# A nanobody interface with the thiamine biosynthesis protein ThiS

Target, ThiS from the PVC group of bacteria: MKVILNGEPLDLALNVTVNDVLEKIGAANKTVATVVNEELVRSNDRANRRLQEGDRIEILNFAGGG

Starting nanobody: QVQLVESGGGLVQAGGSLRLSCAASGFTNIVWRMEWYRQAPGKEREGVARIASIGHGTRYADSVKGRFTISRDNAKNTVYLQMNSLKPEDTAVYYCNVRAVDEDDTEYRYWGQGTQVTVSA

Predicted structure:
Amino acid sequence: MKVILNGEPLDLALNVTVNDVLEKIGAANKTVATVVNEELVRSNDRANRRLQEGDRIEILNFAGGG
Amino acid sequence: QVQLVESGGGLVQAGGSLRLSCAASGFTNIVWRMEWYRQAPGKEREGVARIASIGHGTRYADSVKGRFTISRDNAKNTVYLQMNSLKPEDTAVYYCNVRAVDEDDTEYRYWGQGTQVTVSA
Repeated sequence: MKVILNGEPLDLALNVTVNDVLEKIGAANKTVATVVNEELVRSNDRANRRLQEGDRIEILNFAGGG
Repeated sequence: QVQLVESGGGLVQAGGSLRLSCAASGFTNIVWRMEWYRQAPGKEREGVARIASIGHGTRYADSVKGRFTISRDNAKNTVYLQMNSLKPEDTAVYYCNVRAVDEDDTEYRYWGQGTQVTVSA
């Protein structure tokens, strides 16, 4: 499955959630905002938001995310 | 203090161009989307363009597609609206709007004071 993470292509396994991506990139314990396809995915929804082919994901951090 | 400062409005002849700026400062939460809205006299405020915080996702109202371009300078925390081929129907007060979220999932929406754009025939 191919997605776009912060503007760069990324290959993921099937059935991967937003939380799984955060763990993969080492951001699971960081204060971040997660946006999928231009819509905010709240922290409480990340474990249930499954990614799909072509999804555009933004992971934004505090003060440095610009 | 969160501040949104719009600039670049003015009077222009039809067919002309203007570039609006919105400088954002004082945020302690995570900004995830910046938007332009406009309100013409006697009409409801409408969305014009929006851009994701990283600058990859842009959307436009049908009435401005191909004429307006939204962009962002992340280093200056500033969003721009380049307006080309202006029409009298584009006459309105243009507002900058910022969407933010904190670590408790509380969402915030901030508005600027607006800048007047007037397009003469």

All structures and binding effects described here were predicted by computation, and none was measured. Residues are numbered sequentially along each chain, not by an antibody scheme.

## The site

The target offered a largely nonpolar patch formed by Ala33, Val35, Leu40, Leu60 and Phe62. Around it lay the acidic Glu38, Glu39 and Glu58, and a polar stretch running from Arg42 into the helix bearing Ser43 and Arg46.

In the binder's CDR1, Ile30 lay against target residues 31–33 and 60–62, while Trp32 covered target Val35, Glu39 and Leu40. CDR2 set Ser53 and Ile54 against target Leu60, and paired Arg50 and Arg59 with target Glu38. From CDR3, Val101 and Glu107 met target Leu40, and Asp105 hydrogen-bonded to target Ser43.

Every change was made in the binder. Each design was built on, and compared with, the best one so far, called the baseline.

## The CDR3 and CDR1 contacts

Val101→Ile/Asp105→Tyr/Tyr108→His came out behind in the prediction. Ile101 met target Leu40 as valine had, and position 108 had no lasting contact in either form. Tyr105 found a hydrogen bond to the backbone of target Val32 but gave up those that aspartate had made to target Ser43, a plausible source of the loss.

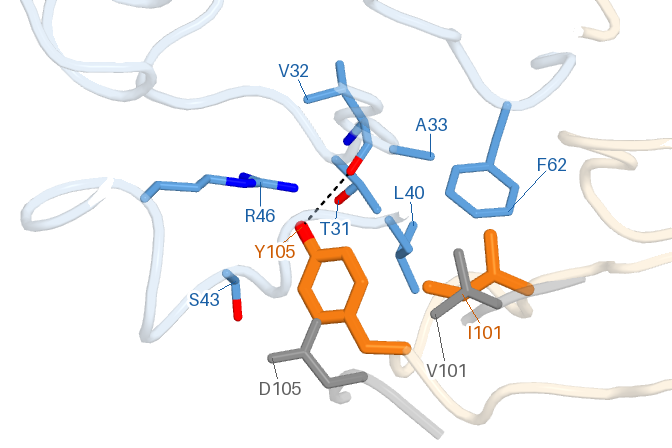
Asp105→Tyr and Val101→Ile near target Val32, Leu40 and Ser43, with old side chains gray, new ones orange and target residues blue. Here and below, any dashes link polar atoms that lie close in one sampled model; some don't hold up in repeat predictions, and the text doesn't count them.

Asn29→Phe/Ile30→Gly brought a large predicted loss. Asn29 had only grazed target Phe62, whereas Ile30 had rested among target Ala33, Leu60, Phe62 and their neighbours. The variant could not be placed reliably, perhaps because glycine left no side chain to cover that surface and made the loop more flexible.

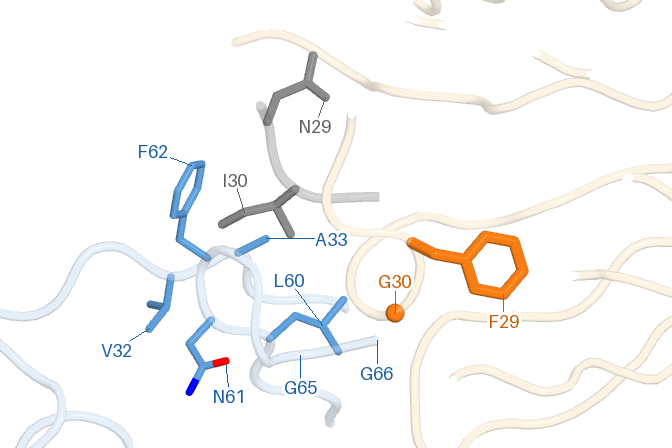
Ile30→Gly and Asn29→Phe, laid onto the baseline's pose, beside target Ala33, Leu60 and Phe62.

## The CDR2 edge

With Arg50→His/Ile54→Thr, the prediction stayed about level, and the starting design remained the baseline. The salt bridge from Arg50 to target Glu38 dwindled to a faint histidine contact. Thr54 kept isoleucine's contacts with target Glu58 and Leu60 but no longer reached Asn6. Neither missing interaction seemed essential.

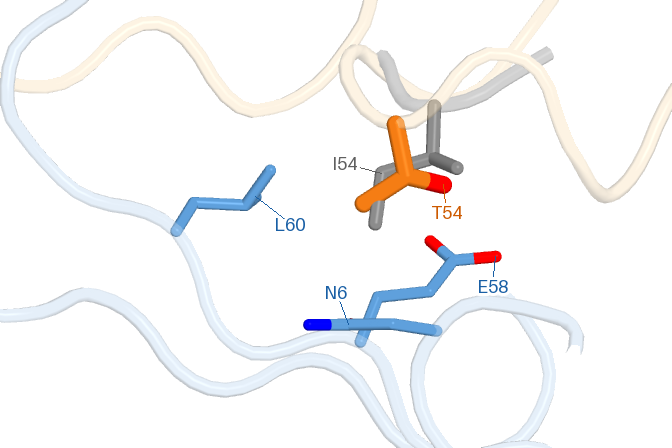
Ile54→Thr beside target Asn6, Glu58 and Leu60.

Ala52→Gly/Ser53→Arg/Glu107→Phe fell far behind in the prediction, with no dependable binding position. Ala52 had brushed target Glu58, Ser53 had sat against target Leu60, and Glu107 against target Leu40. Arginine may have been too bulky for serine's place, although either accompanying change could have contributed.

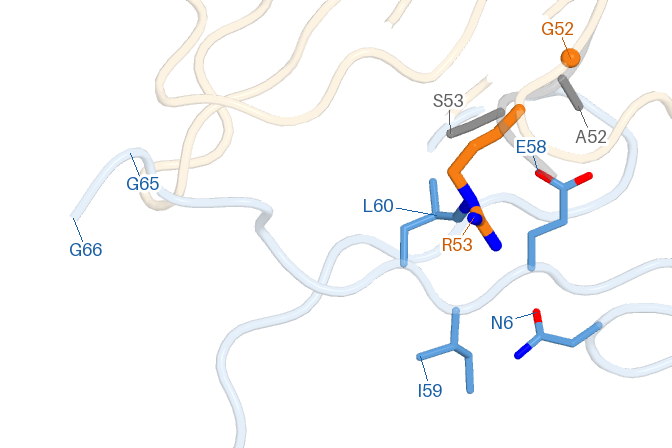
Ser53→Arg and Ala52→Gly near target Glu58, Ile59 and Leu60.

A predicted loss followed Arg50→Tyr/Ser53→Asp/Ile54→Ser. The changes removed a positive partner of target Glu38, took nonpolar bulk away from target Leu60 and brought an acid near target Glu58. Charge repulsion and poorer packing were reasonable suspects, but the modelled complex was too uncertain to confirm either.

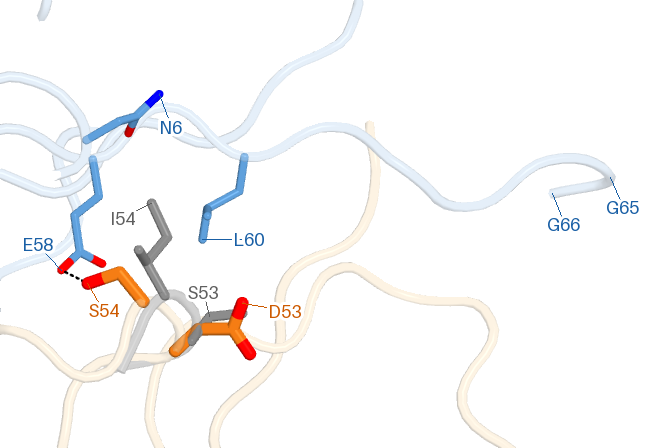
Ile54→Ser and Ser53→Asp near target Asn6, Glu58 and Leu60.

Ser53→Ile/Ile54→Phe/Glu107→Lys produced a large predicted loss and no settled placement. Both CDR2 residues facing target Leu60 had grown, and the charge beside target Leu40 had been reversed, not far from target Arg42. Crowding at the first site or repulsion at the second could have been responsible.

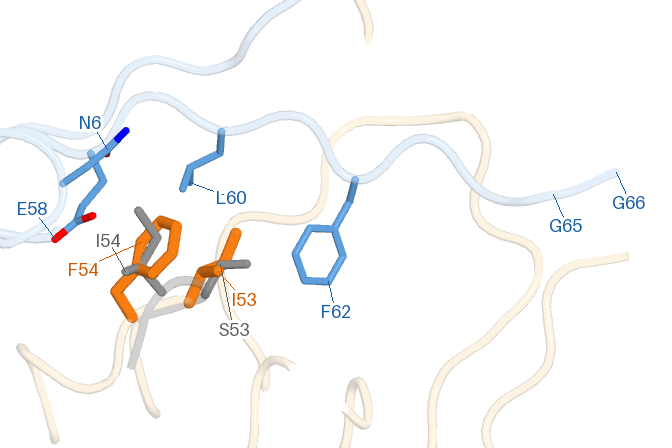
Ile54→Phe and Ser53→Ile with target Asn6, Glu58, Leu60 and Phe62.

## The patch from target Leu40 to Phe62

For Asp105→Tyr/Glu107→Leu, the predicted loss was large. Asp105 had hydrogen-bonded to both the side chain and the backbone of target Ser43, while Glu107 had lain along target Leu40. No trustworthy new contacts emerged. Removing two carboxylates probably made CDR3 a poorer match for the region around target Arg42 and Arg46.

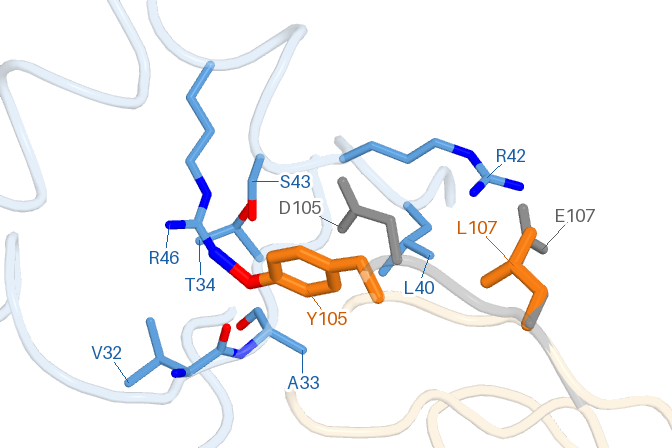
Asp105→Tyr and Glu107→Leu near target Leu40, Arg42, Ser43 and Arg46.

Ile30→Met/Val101→Asp came out far behind in the prediction, and its position on the target was unresolved. Methionine replaced a branched side chain with a more flexible one beside target Leu60 and Phe62. Aspartate put a charge where valine had touched target Leu40, and the cost of stripping water from that charge may have mattered.

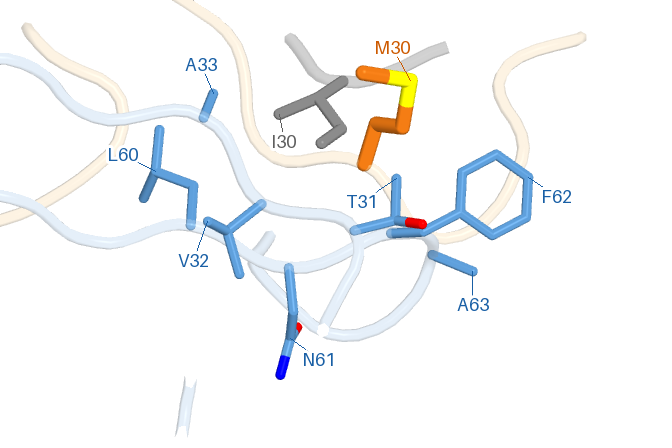
Ile30→Met, superimposed on the baseline's pose, among target Ala33, Leu60, Asn61 and Phe62.

The prediction put Ile30→Lys/Val31→Phe behind the baseline. Lysine brought a charge into isoleucine's mostly nonpolar seat, and phenylalanine added bulk where binder Val31 had scarcely reached target Leu60. Either might have disturbed the fit of CDR1, but there was no reliable arrangement from which to judge.

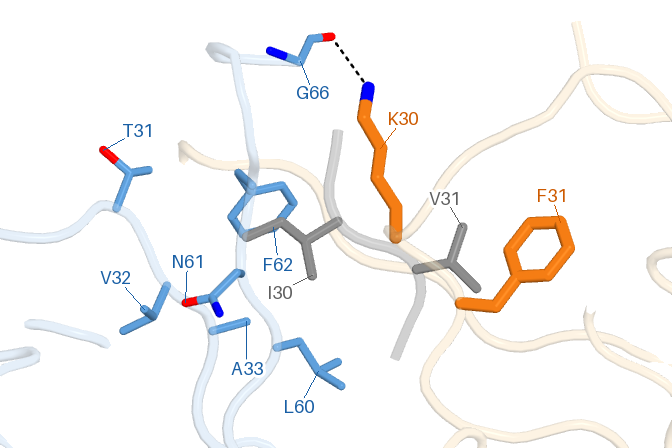
Ile30→Lys and Val31→Phe near target Ala33, Leu60 and Phe62.

## The target's Glu58 strand and Ser43 helix

Ile54→Leu/Asp105→Glu came out ahead in the prediction and became the baseline. Leu54 retained the contacts with target Asn6, Glu58 and Leu60, and added a hydrogen bond from its own backbone to Glu58. Glu105 preserved the bonds to target Ser43, while gaining a backbone hydrogen bond to target Arg42 and a salt bridge with target Arg46.

Elsewhere, binder Arg33 and Arg50 settled against target Glu38, and Arg50 bonded to the backbone of target Asn37, though binder Ile30 lost touch with target Val32. Both changes kept the chemistry of the old residue while adjusting its geometry, one by moving a branch and the other by adding a methylene group. That probably improved the fit, but their shares of the gain could not be separated.

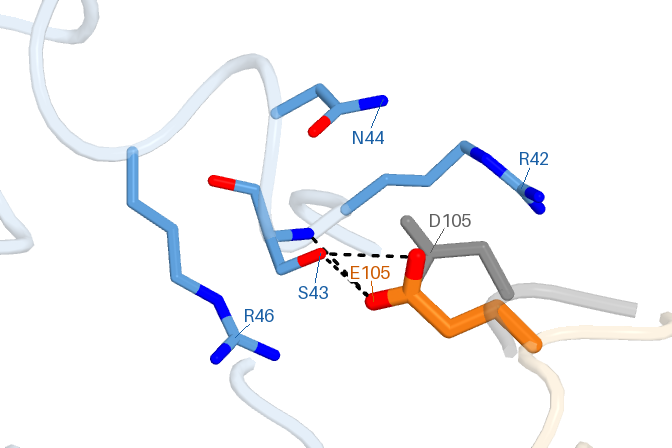
Asp105→Glu beside target Arg42, Ser43, Asn44 and Arg46.

Val31→Ala/Ser53→Asn/Leu54→Val gave a predicted loss against this new baseline. Ala31 lost a marginal contact with target Leu60, Asn53 gained a contact there, and Val54 kept all of leucine's partners. Farther away, binder Ile30 left target Ala33, and binder Arg50 lost its links to target Asn37 and Glu39. The local contacts did not readily explain the result.

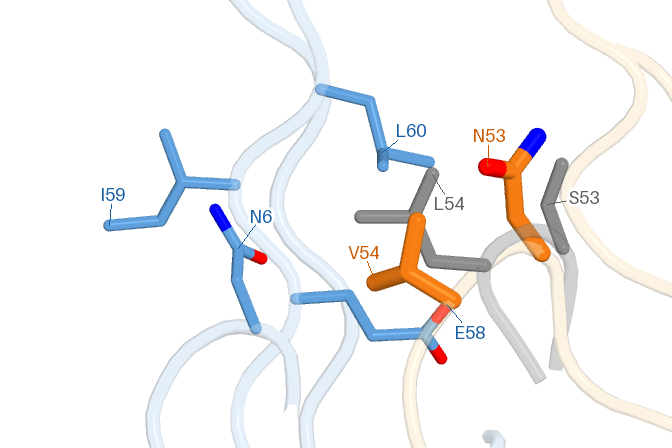
Leu54→Val and Ser53→Asn against target Asn6, Glu58 and Leu60.

A large predicted loss accompanied Ile30→Asn/Arg50→Ser/Glu105→Ser, which had no well-defined place on the target. Asparagine made the residue facing target Leu60 and Phe62 polar. The serines could not reproduce the salt bridges from position 50 to target Glu38 and Glu39, or from position 105 to target Arg46. With all three loops altered, no single cause stood out.

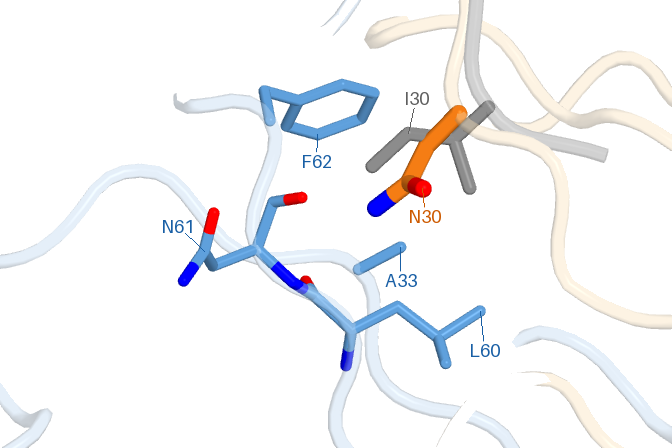
Ile30→Asn among target Ala33, Leu60, Asn61 and Phe62.

Ile30→Val/Arg50→Pro/Glu105→Arg ended far behind in the prediction, also without a dependable placement. Valine offered less bulk to target Leu60 and Phe62. Proline removed the charge facing target Glu38 and may have distorted the binder's strand. Arg105 put a positive group where glutamate had paired with target Arg46, a likely source of repulsion.

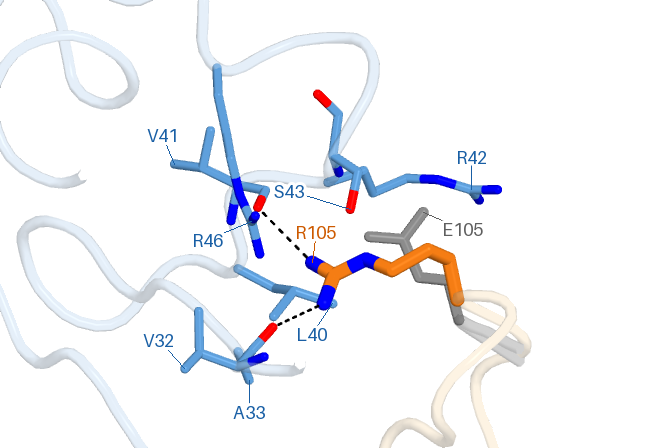
Glu105→Arg near target Leu40, Arg42, Ser43 and Arg46.

Ser53→Asn/Leu54→Phe/Asp102→Ile registered a predicted loss. Asn53 added a contact with target Leu60, Phe54 kept leucine's partners, and position 102 still only skimmed target Phe62. Binder Ala52 slipped off target Glu58, and binder Arg50 parted from target Asn37 and Glu39. The larger side chains may have shifted CDR2, though the contacts gave no clear cause.

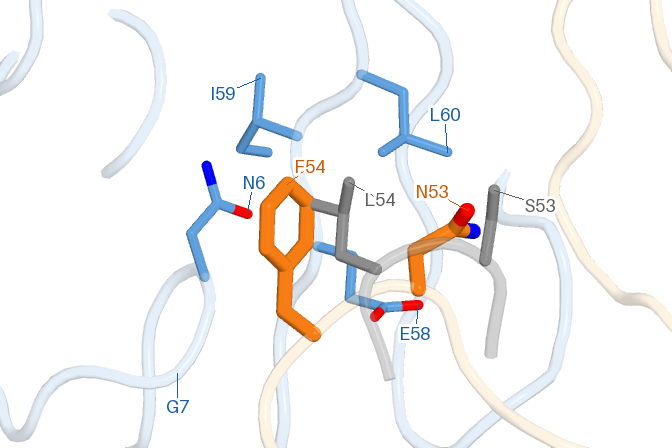
Leu54→Phe and Ser53→Asn beside target Asn6, Gly7, Glu58 and Leu60.

## The surroundings of target Phe62

Val101→Ile/Glu103→Arg left the prediction essentially unchanged and was not carried forward. Ile101 met target Leu40 just as valine had. Glu103 had rested on target Thr31 and Phe62; arginine kept Phe62 and exchanged Thr31 for a hydrogen bond to the backbone of target Ala63. Position 103 thus appeared to accept a long side chain of either charge.

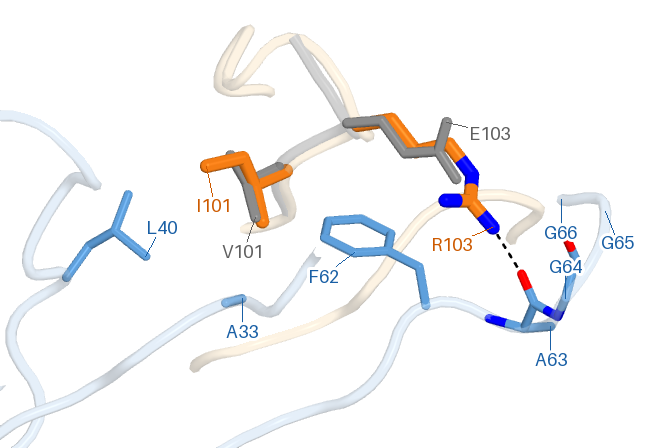
Glu103→Arg and Val101→Ile with target Leu40, Phe62 and Ala63.

Ile30→Leu/Arg50→Leu yielded a predicted gain and became the baseline. Leu30 stayed on target Leu60, Asn61 and Phe62 but no longer touched Ala33. Leu50 lay against target Glu38 without arginine's salt bridges or its hydrogen bond to target Asn37. Binder Arg59 picked up a salt bridge with target Glu39, while binder Ala52 lost contact with target Glu58.

The gain was not obvious from these contacts. Leucine's shape may have suited position 30 better. Alternatively, Arg59 may have served the target's acidic loop well enough that a second arginine, which must shed water to bind, brought little net benefit.

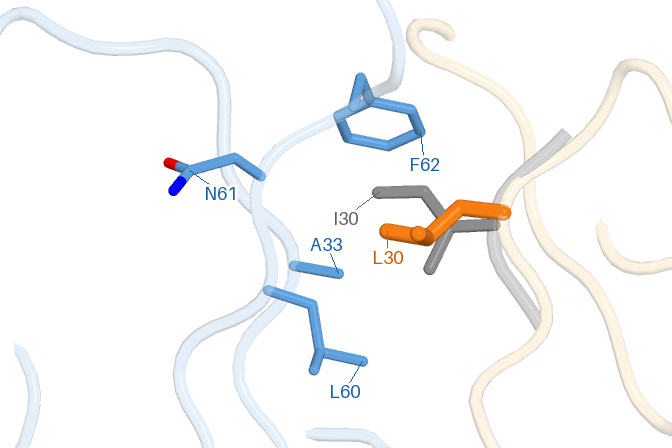
Ile30→Leu among target Ala33, Leu60, Asn61 and Phe62.

Phe27→Leu/Asp102→Ser/Glu103→Lys moved ahead in the prediction, and all three changes joined the baseline. Position 27 had no persistent target contact, and position 102 remained at the fringe of target Phe62. Lys103 lay on target Thr31 and Phe62 as glutamate had, while binder Ser53 regained contact with target Leu60. Removing two acids and adding a base may have suited the acidic target, but the direct contacts explained little.

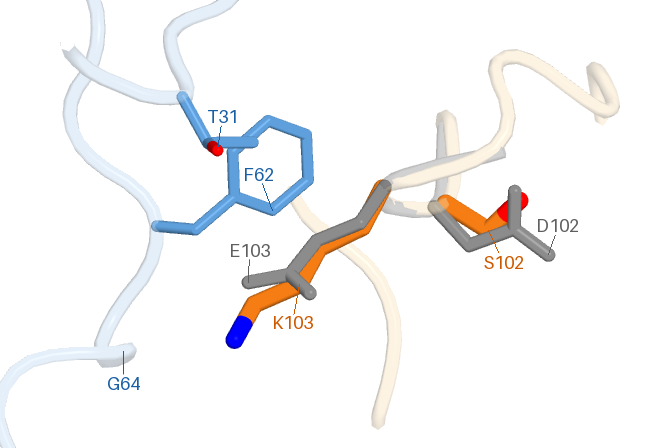
Glu103→Lys and Asp102→Ser near target Thr31, Phe62 and Gly64.

With Leu30→Ser/Leu54→Ala came a large predicted loss. Ser30 still touched target Phe62 and bonded to the backbone of target Asn61, and Ala54 kept its hold on target Glu58 while losing Asn6. Neither reached target Leu60, which both leucines had covered. Binder Gly55 also lost its backbone bond to target Glu58, and binder Arg59 its salt bridge with target Glu39. The new hydrogen bond apparently could not make up for the lost packing and these further losses.

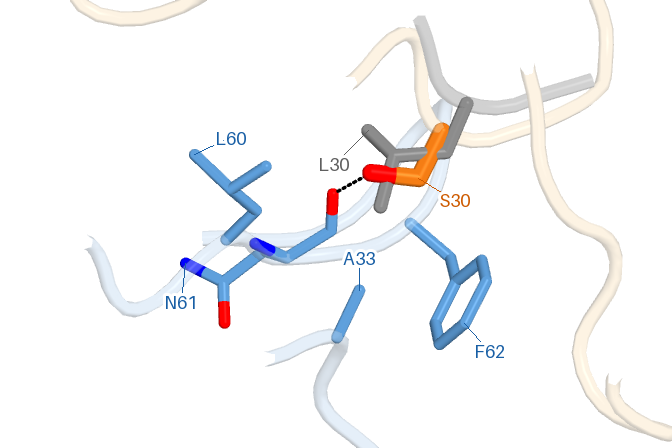
Leu30→Ser beside target Ala33, Leu60, Asn61 and Phe62.

Leu30→Ile/Lys103→Ser came out behind in the prediction. Ile30 touched target Asn61 in addition to Leu60 and Phe62, leucine's partners in this baseline. Ser103 kept target Phe62 but fell short of Thr31. The loss could have reflected the shorter reach at position 103, a preference for leucine at position 30, or both.

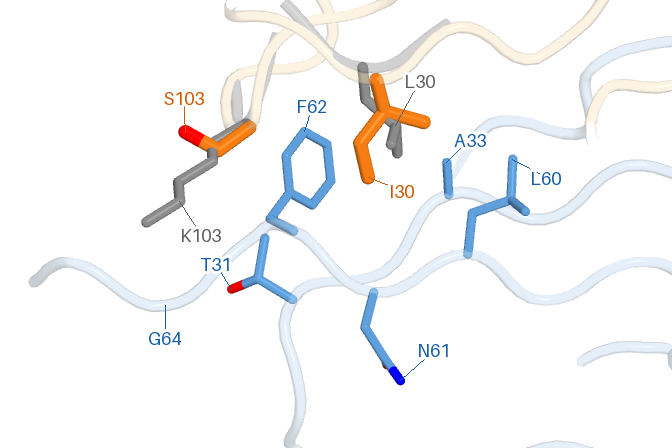
Leu30→Ile and Lys103→Ser with target Thr31, Leu60, Asn61 and Phe62.

## The interface as a whole

The best design carried Phe27→Leu/Ile30→Leu/Arg50→Leu/Ile54→Leu/Asp102→Ser/Glu103→Lys/Asp105→Glu. It came out far ahead of the starting nanobody in the prediction, and its interface was modelled with moderate confidence.

Its sequence: QVQLVESGGGLVQAGGSLRLSCAASGLTNLVWRMEWYRQAPGKEREGVALIASLGHGTRYADSVKGRFTISRDNAKNTVYLQMNSLKPEDTAVYYCNVRAVSKDETEYRYWGQGTQVTVSA

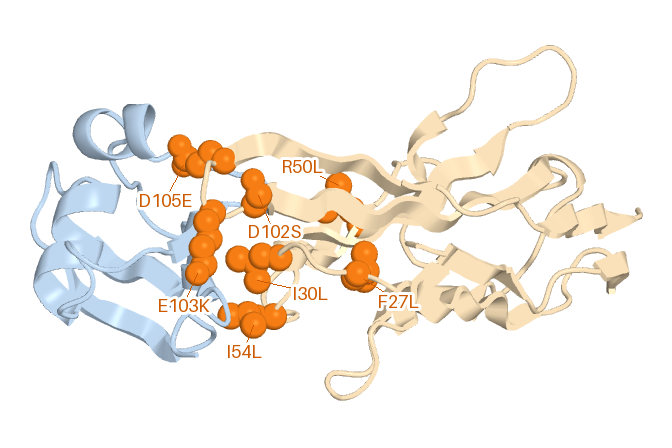
The whole final complex, with the target pale blue, the binder pale orange and the side chains that differ from the start as orange spheres.

Because changes always came in groups, the preferences of single positions remained inferences. The predictions favored aliphatic cover for target Leu60 and Phe62, best supplied by leucines at binder positions 30 and 54. Next to these they favored a small Ser53, within a CDR2 stretch whose backbone, from 53 to 56, hydrogen-bonded to target Glu58. Binder Trp32, which was never varied, shared target Leu40 with a nonpolar residue at 101.

Around that patch, the predictions favored glutamate at binder position 105 for hydrogen bonds to target Ser43, and at 107, which in the best design formed a salt bridge with target Arg42. A long side chain such as lysine suited position 103, against target Thr31 and Phe62. Binder Arg33 and Arg59, also never varied, engaged target Glu38 and Glu39, and position 50 could then be an uncharged leucine.

The choices to avoid were those found only in designs with predicted losses: glycine or a polar residue at binder position 30, anything larger than serine at 53, a very small or aromatic residue at 54, an acid at 101, and removal of the carboxylate at 105 or 107.